# An antibody Fv against a BFD-like [2Fe-2S]-binding domain

This site posed a mixed chemical problem: covering aromatic side chains on loops while also meeting charged and polar groups on neighboring helices. The target was a BFD-like [2Fe-2S]-binding domain-containing protein from Planctomycetota, possibly represented by just one domain. All structures and binding effects here were computed, and none was measured.

Target sequence: MKPDDNLCLCFHVSRRKVEQFIRVEQPRRASELSQCFGAGTGCGWCRPFLQRLFDSSQPDSESLPEPERYQSDRQDYRQQQSGER

Starting Fv: VH: QVQLRESGPGLVKPSQTLSLTCTVSGDSVSSEGVFWNWIRQRPGRGLEWIGYILSSGTTYYNPSLRSRIAISLETAKNQLSLRLSSVSAADTAIYYCARMINIEIGDSSALIFDFWGQGTLVTVSS VL: DIQMTQSPSSLSASVGDRVTITCRASHNVHNDLNWYQQKPGKAPKLLIYAASNLYSGVPSRFSGSGSRTDFTLTISSLQPEDFAAYYCQQYESPPLTFGQGTRLEIK

Folding the sequences together gives this model.
Amino acid sequence: MKPDDNLCLCFHVSRRKVEQFIRVEQPRRASELSQCFGAGTGCGWCRPFLQRLFDSSQPDSESLPEPERYQSDRQDYRQQQSGER
Amino acid sequence: QVQLRESGPGLVKPSQTLSLTCTVSGDSVSSEGVFWNWIRQRPGRGLEWIGYILSSGTTYYNPSLRSRIAISLETAKNQLSLRLSSVSAADTAIYYCARMINIEIGDSSALIFDFWGQGTLVTVSS
Amino acid sequence: DIQMTQSPSSLSASVGDRVTITCRASHNVHNDLNWYQQKPGKAPKLLIYAASNLYSGVPSRFSGSGSRTDFTLTISSLQPEDFAAYYCQQYESPPLTFGQGTRLEIK
């Protein structure tokens, strides 16, 4: 996942914006990343990845999936969410 | 067409709470992916972003005003509201509500304020 | 917070002039910068989004350029309806911040 790729697909929040928000605003908890343009408040798919960036000492070096795989896995996640009821 | 309209008292006394309502037509305040914003413009000053709220209830407030701000949604009336506590003359301004959305640019997107209310002047004076 | 500084604060120009307004960010905002026009007594209107993209319905005499920290709004041939205030605004990181504005007046 490159810096300009969307990490939160519900709100179109790029990896770069999440990293910039962490650097500039220095949130105290991962849940405060929702203040970065609503990241993590939609379908919930990106929450584990937001947590990894928040917990990392070097978020920009974290290995995250490529966009095509990320999108397809999210689509599977959303289908499982509606089916698990 | 999407329209936003601010309403509320034009005059507020110092130390009281400023309360404004924005009525939305042509869109729902519950729309996914939409940010509902308050922005103000003090006399002789530029535009100042106050905060936004999402349909989920998630808010983010300008740190300079955070301790005094509450933004909420009233979905039944298709409205958003602003409360600003402990006002002073420094809070005299034109207050705008604005819709913010993502628009796509190739593989990327931009956040824009595409619809604004006409603004309402609030004067803080004894 | 990301501070946005516009230059000049005001300028006078004649119809037909080429006008340039600049905006500088305190941090790298990449291309995440918009330009708005505001006429007296009216709400702002979007002109340019993402540094250089012309918004629908905006005349082609308006253009935007720049990246990272230095941005420019250009009006290639000033028209009477262009006398207004102009604001840059970043959306790289919250809180959202505007430049202090540039007032463009008729000479």
């Amino acid at each position: 996942m490159k810096p300009d790729d969307n990490l939160c697909l519900c709100f179109h929040v790029s990896r770069r914006k999440v990293e910039q928000f962490i650097r500039v605003e220095q949130p105290r908890r991962a849940s405060e990343l929702s203040q970065c343009f609503g990241a993590g408040t939609g379908c919930g798919w990106c929450r584990p990845f937001l947590q990894r960036l928040f917990d990392s000492s070097q978020p920009d070096s974290e290995s995250l999936p490529e966009p095509e795989r990320y999108q397809s896995d999210r689509q599977d996640y959303r289908q499982q969410q509606s089916g698990e009821r | 067409q999407v329209q936003l309209r601010e309403s509320g008292p034009g005059l507020v006394k110092p130390s009281q709470t400023l309360s404004l309502t924005c009525t939305v037509s042509g869109d729902s305040v519950s729309s996914e992916g939409v940010f509902w914003n308050w922005i103000r413009q003090r006399p002789g000053r530029g535009l100042e972003w106050i905060g936004y709220i999402l349909s989920s209830g998630t808010t983010y407030y300008n740190p300079s005003l955070r301790s005094r701000i509450a933004i909420s949604l009233e979905t039944a009336k298709n409205q958003l509201s602003l409360r600003l506590s402990s006002v002073s003359a420094a809070d005299t301004a034109i207050y705008y509500c604005a819709r913010m959305i993502n628009i796509e640019i190739g593989d990327s997107s931009a956040l824009i304020f595409d619809f604004w209310g006409q603004g309402t002047l609030v004067t803080v004076s004894s | 917070d990301i501070q946005m500084t516009q230059s000049p604060s005001s300028l006078s120009a004649s119809v037909g002039d080429r006008v340039t307004i600049t905006c500088r960010a305190s941090h790298n905002v990449h291309n995440d910068l918009n330009w708005y026009q505001q006429k007296p007594g009216k709400a702002p209107k979007l002109l340019i989004y993402a540094a250089s993209n012309l918004y629908s319905g905006v005349p082609s005499r308006f253009s935007g350029s720049g990246s990272r920290t230095d941005f420019t709004l250009t009006i290639s041939s000033l028209q009477p309806e262009d006398f207004a205030a102009y604001y840059c605004q970043q959306y790289e990181s919250p809180p959202l911040t505007f430049g202090q504005g540039t007032r463009l007046e008729i000479k």

Numbering runs sequentially along each chain, not by an antibody scheme. Binder residues are marked heavy-chain or light-chain, and unmarked residues belong to the target. Each mutant was compared with the template, the best design up to that point.

At the start, the heavy chain lay mainly against the target's F11, H12, Q35, F37 and T41. The light chain met R16, K17, Q20 and F21, and also reached F37.

## The F11 and F37 surface

Light-chain L96F, in CDR-L3, was disfavored by the calculation. Both leucine and phenylalanine rested against F37, but in the mutant heavy-chain Y52 lost its packing on that ring and light-chain P94 left F21. The larger side chain may have crowded a region that was already filled.

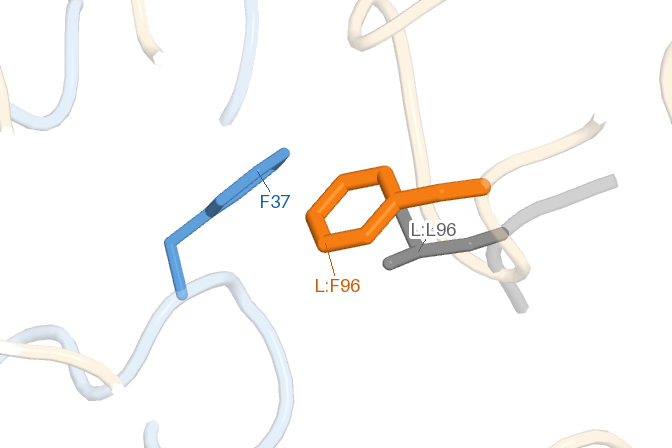
Light-chain L96F is shown beside F37, with the old side chain gray, the new one orange and target residues blue. Dashes in these pictures mark polar contacts in a single prediction; some don't hold up in repeat predictions, and the text doesn't count them.

Heavy-chain L54R, in CDR-H2, also ranked lower. Leucine had lain against F11, whereas the arginine mutant could not be placed reliably on the target. A long, charged side chain was plausibly a poor substitute at this nonpolar contact.

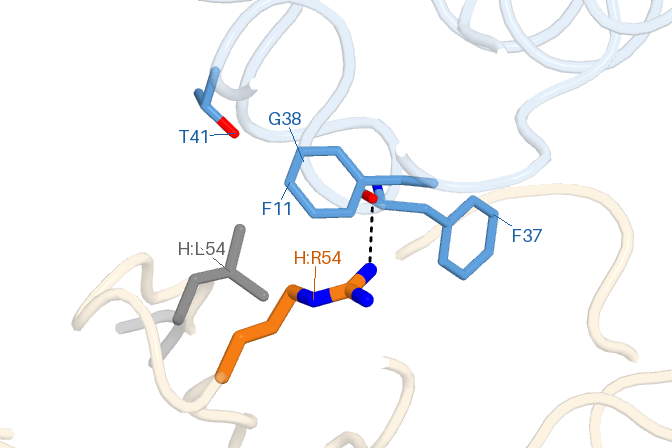
Heavy-chain L54R is shown with F11, F37, G38 and T41.

With light-chain P94R, computed binding went down sharply. This CDR-L3 proline had nestled among F21, C36 and F37, and no dependable complex emerged without it. Arginine probably brought too much bulk and charge to that hydrophobic spot, and may also have changed the loop's shape.

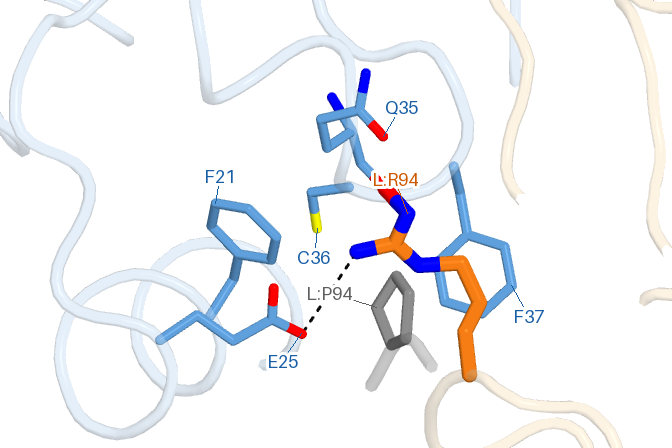
Light-chain P94R is shown with F21, E25, Q35, C36 and F37.

Next door, light-chain P95A was strongly favored by the calculation and became the template. Proline had only grazed E25, and alanine made no lasting target contact. Elsewhere, heavy-chain Y60 gained packing on F21 and a hydrogen bond to E25, while acidic light-chain D1 no longer sat near E25. Heavy-chain Y52 gave up its packing on F37, and heavy-chain T58 left T41. The benefit seemed indirect, perhaps because a less constrained loop let the Fv settle differently.

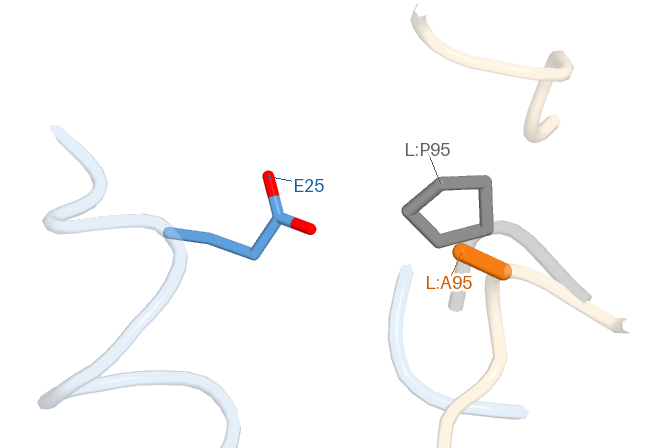
Light-chain P95A is shown with E25.

Heavy-chain L54F ranked higher and was carried forward. The ring kept leucine's contact with F11 and extended to G38, where the lack of a side chain can let a flat group approach the backbone. Heavy-chain Y52 returned to F37, and heavy-chain E32 and S56 reached F11 and T41 respectively, although heavy-chain F35 left F11. Broader coverage of these loops may explain the gain.

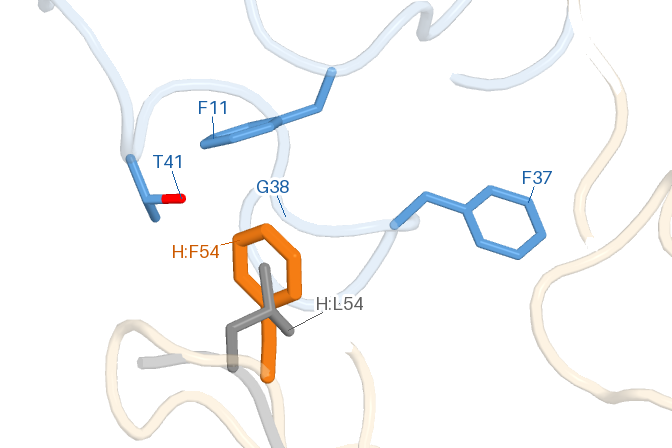
Heavy-chain L54F is shown with F11, F37, G38 and T41.

## The rim from C10 to Q20 and E25

Heavy-chain G33F + Y60S + L111Q was predicted to be highly deleterious. In CDR-H1, the new phenylalanine covered C10 and F11, where glycine had hardly reached F11. In CDR-H3, glutamine kept leucine's contact with F37 but made it more polar. Serine in CDR-H2 lost tyrosine's hold on F21 and E25 and only brushed Q35. That loss was a plausible cause, though the three swaps could not be separated.

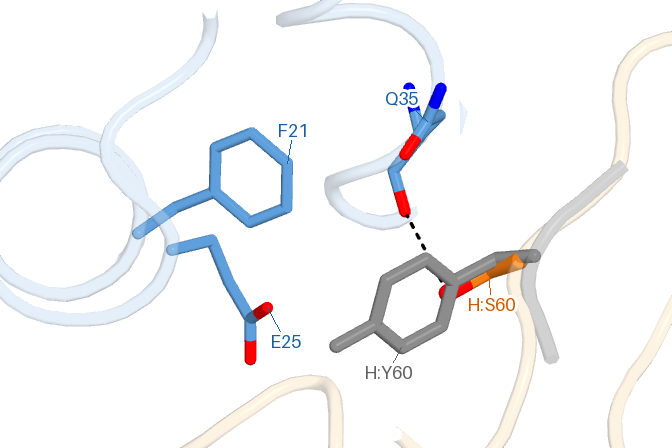
Heavy-chain Y60S is shown with F21, E25 and Q35.

Heavy-chain G33Y + N102H + light-chain S93R was predicted to be about neutral, so the template stayed. Tyrosine covered C10 and F11, while histidine in CDR-H3 preserved asparagine's hydrogen bond to the F11 backbone and its contact with H12. In CDR-L3, serine had merely skimmed F37. Arginine instead hydrogen-bonded to Q20 and lay along Q20 and V24, but came near the similarly charged R23. Light-chain P94 also lost C36, so gains and costs may have canceled.

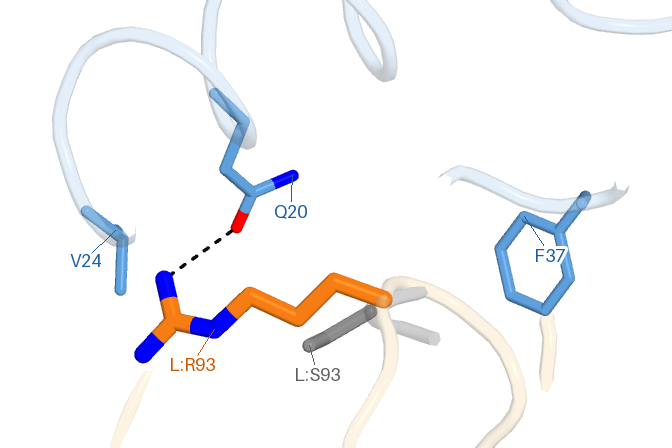
Light-chain S93R is shown with Q20, V24 and F37.

Heavy-chain F35L + Y60Q + E104Y ranked far lower. The original phenylalanine, in CDR-H1, had rested on F37, the tyrosine had spanned F21, E25 and Q35, and the CDR-H3 glutamate had just reached H12. The mutant's placement was too uncertain to read new contacts. Removing two interface rings was a likely liability, but no single swap could be blamed.

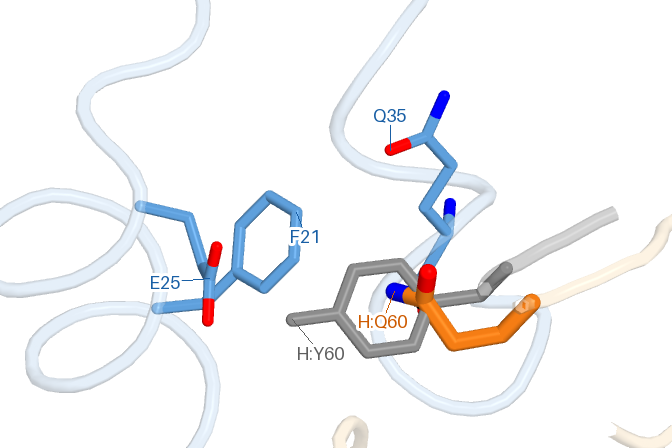
Heavy-chain Y60Q is shown with F21, E25 and Q35.

The calculation strongly disfavored heavy-chain G33D + Y52L + light-chain E92D. The heavy-chain aspartate reached H12. Leucine in CDR-H2, however, kept none of tyrosine's packing on F37 or its hydrogen bonds to the Q35 and F37 backbone. In CDR-L3, aspartate hydrogen-bonded to Q20 but lost glutamate's salt bridge with R16, perhaps because it was too short. Either loss could have contributed.

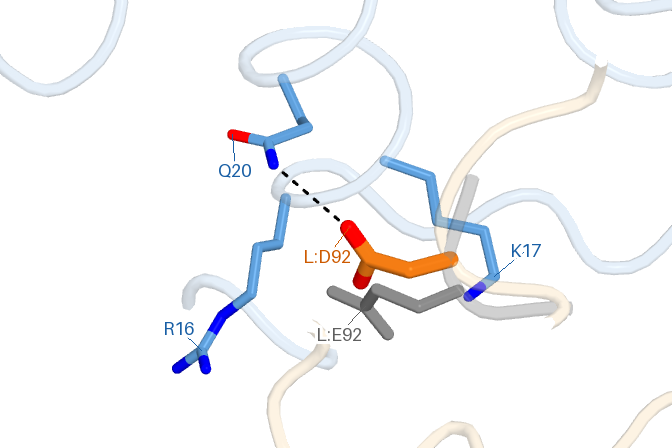
Light-chain E92D is shown with R16, K17 and Q20.

Heavy-chain G33Y + F54L + light-chain S93R was expected to be a stronger binder and became the template. Tyrosine again covered C10 and F11. The restored leucine kept F11 but gave up G38, and heavy-chain F35 regained F11. Arginine lay against Q20 and hydrogen-bonded to it, this time with no close approach to R23, and light-chain E92 also bonded to Q20.

Unlike the earlier neutral combination, this mutant had leucine at heavy-chain 54 and retained heavy-chain N102. The smaller leucine might suit an F11 surface shared with the new tyrosine, but that comparison did not isolate it.

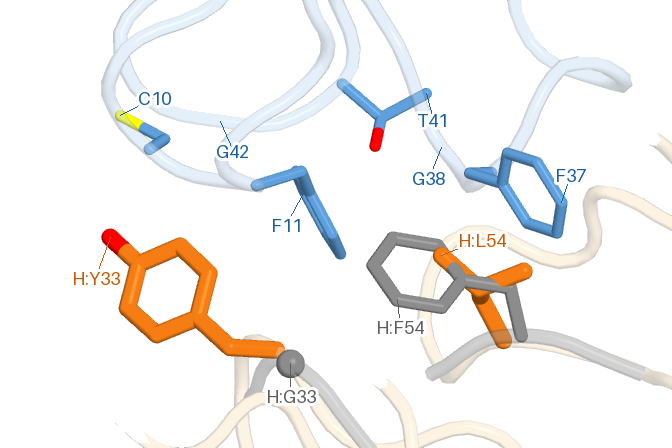
Heavy-chain F54L + G33Y is shown with C10, F11, F37, G38, T41 and G42.

## CDR-H2 and the S34 to F37 stretch

Computed binding fell steeply with heavy-chain Y52E + L54F + N102V. Glutamate kept none of tyrosine's contacts with Q35 and F37. Phenylalanine touched G38 instead of F11, and valine lay against F11 and H12 but could not supply asparagine's hydrogen bond to the backbone. Replacing a ring beside F37 with a charge looked costly, although its share of the loss was unresolved.

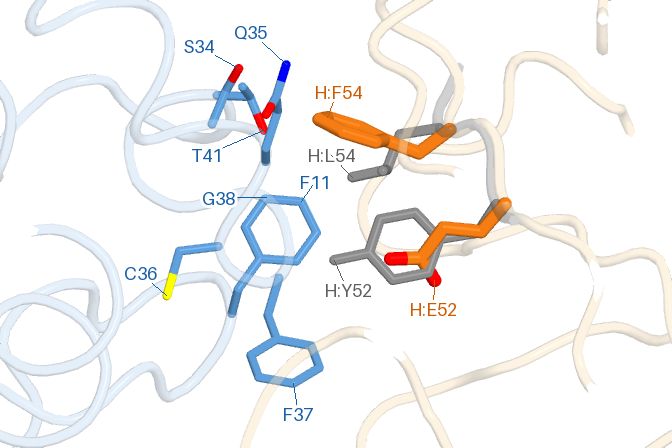
Heavy-chain L54F + Y52E is shown with F11, S34, Q35, C36, F37, G38 and T41.

Heavy-chain Y60L alone was expected to be a weaker binder. Leucine retained Q35 but lost F21 and E25, including the hydrogen bond. Heavy-chain T58 also lost its bond to S34, and light-chain P94 left F21. Hydrophobicity alone apparently could not replace tyrosine's reach and hydroxyl, consistent with the serine and glutamine combinations.

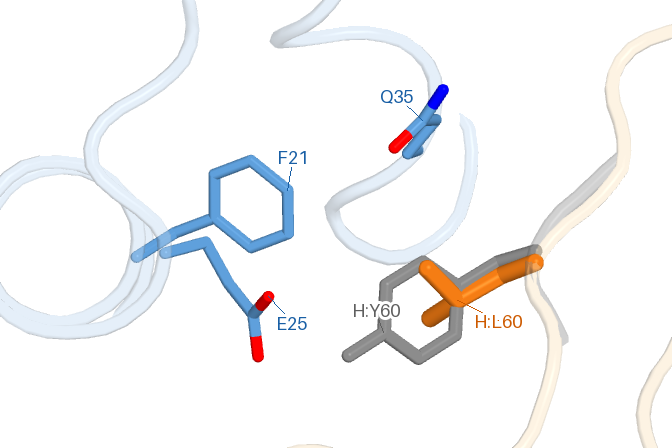
Heavy-chain Y60L is shown with F21, E25 and Q35.

Heavy-chain Y52F left computed binding essentially unchanged and was not adopted. Phenylalanine still packed against F37, but the hydrogen bonds to the Q35 and F37 backbone disappeared with the hydroxyl. Together with the leucine and glutamate combinations, this suggested that the ring mattered more than those bonds.

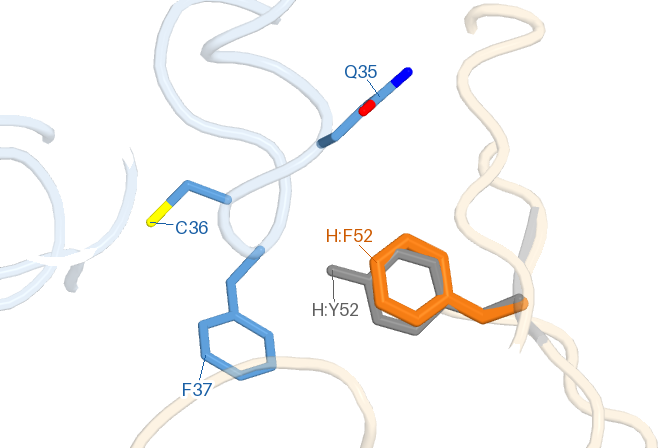
Heavy-chain Y52F is shown with Q35, C36 and F37.

Heavy-chain F35M + T58V + Y60D ranked much lower. Methionine kept phenylalanine's contacts with F11 and F37. Valine in CDR-H2 still touched S34, but lost threonine's hydrogen bond to it and the contact with Q35. Aspartate abandoned F21 and E25 and scarcely reached Q35. This fitted the other replacements of heavy-chain Y60, though the accompanying swaps may have added to the drop.

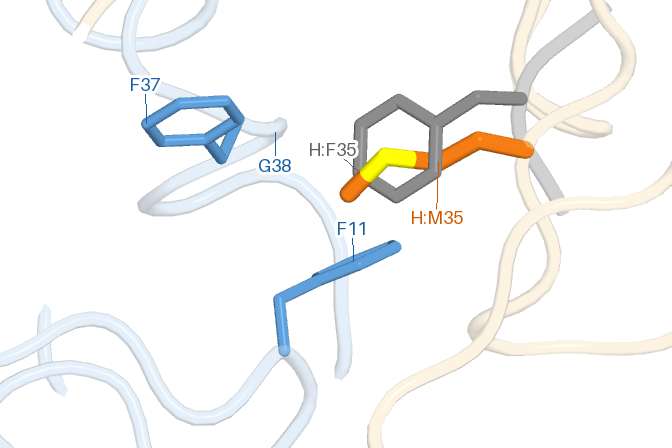
Heavy-chain F35M is shown with F11, F37 and G38.

## The basic helix

Light-chain E92L was predicted to be severely deleterious. Glutamate had formed a salt bridge with R16 and a hydrogen bond with Q20, whereas leucine made only glancing contact with R16, K17, Q20 and F37. Light-chain R93 also lost its packing on Q20 and came close to R23. This single swap suggested a strong preference for an acid facing the positively charged helix.

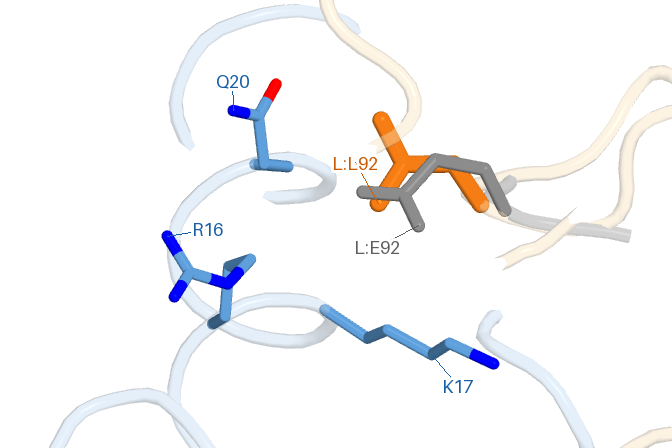
Light-chain E92L is shown with R16, K17 and Q20.

## What the target favored

The best design carried heavy-chain G33Y + light-chain S93R + P95A, with heavy-chain 54 back at leucine. It ranked far higher than the start, and its interface was predicted with confidence.

Final Fv: VH: QVQLRESGPGLVKPSQTLSLTCTVSGDSVSSEYVFWNWIRQRPGRGLEWIGYILSSGTTYYNPSLRSRIAISLETAKNQLSLRLSSVSAADTAIYYCARMINIEIGDSSALIFDFWGQGTLVTVSS VL: DIQMTQSPSSLSASVGDRVTITCRASHNVHNDLNWYQQKPGKAPKLLIYAASNLYSGVPSRFSGSGSRTDFTLTISSLQPEDFAAYYCQQYERPALTFGQGTRLEIK

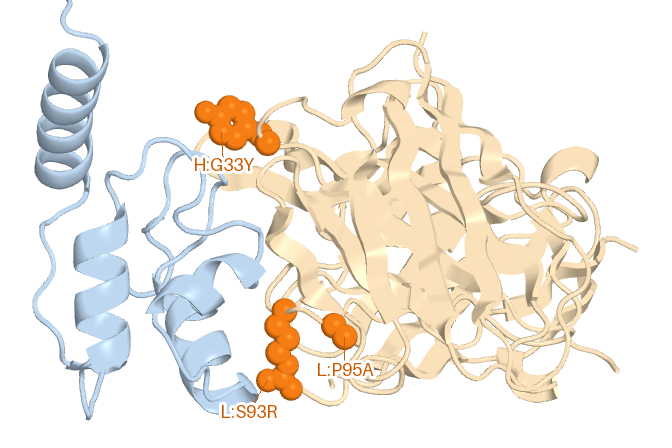
The final complex is shown with the target pale blue, the binder pale orange and side chains that differ from the start as orange spheres.

The predictions favored nonpolar coverage of F11 and F37. Around F37, that meant a ring at heavy-chain 52, compact light-chain P94 and L96, and the retained heavy-chain F35 and L111. Heavy-chain 54 suited leucine or phenylalanine, apparently depending on its neighbors. Heavy-chain Y33 extended coverage to C10, and light-chain R93 engaged Q20, but both were favored only as part of a combination.

At the polar edges, the predictions favored tyrosine at heavy-chain 60 to span F21, E25 and Q35, and glutamate at light-chain 92 to meet R16 and Q20. Light-chain D32, paired with K17, was never varied. Alanine was preferred to proline at light-chain 95 despite making no steady contact. The calculations argued against arginine at heavy-chain 54 or light-chain 94, extra bulk at light-chain 96, smaller side chains at heavy-chain 60, and removing the acid opposite R16.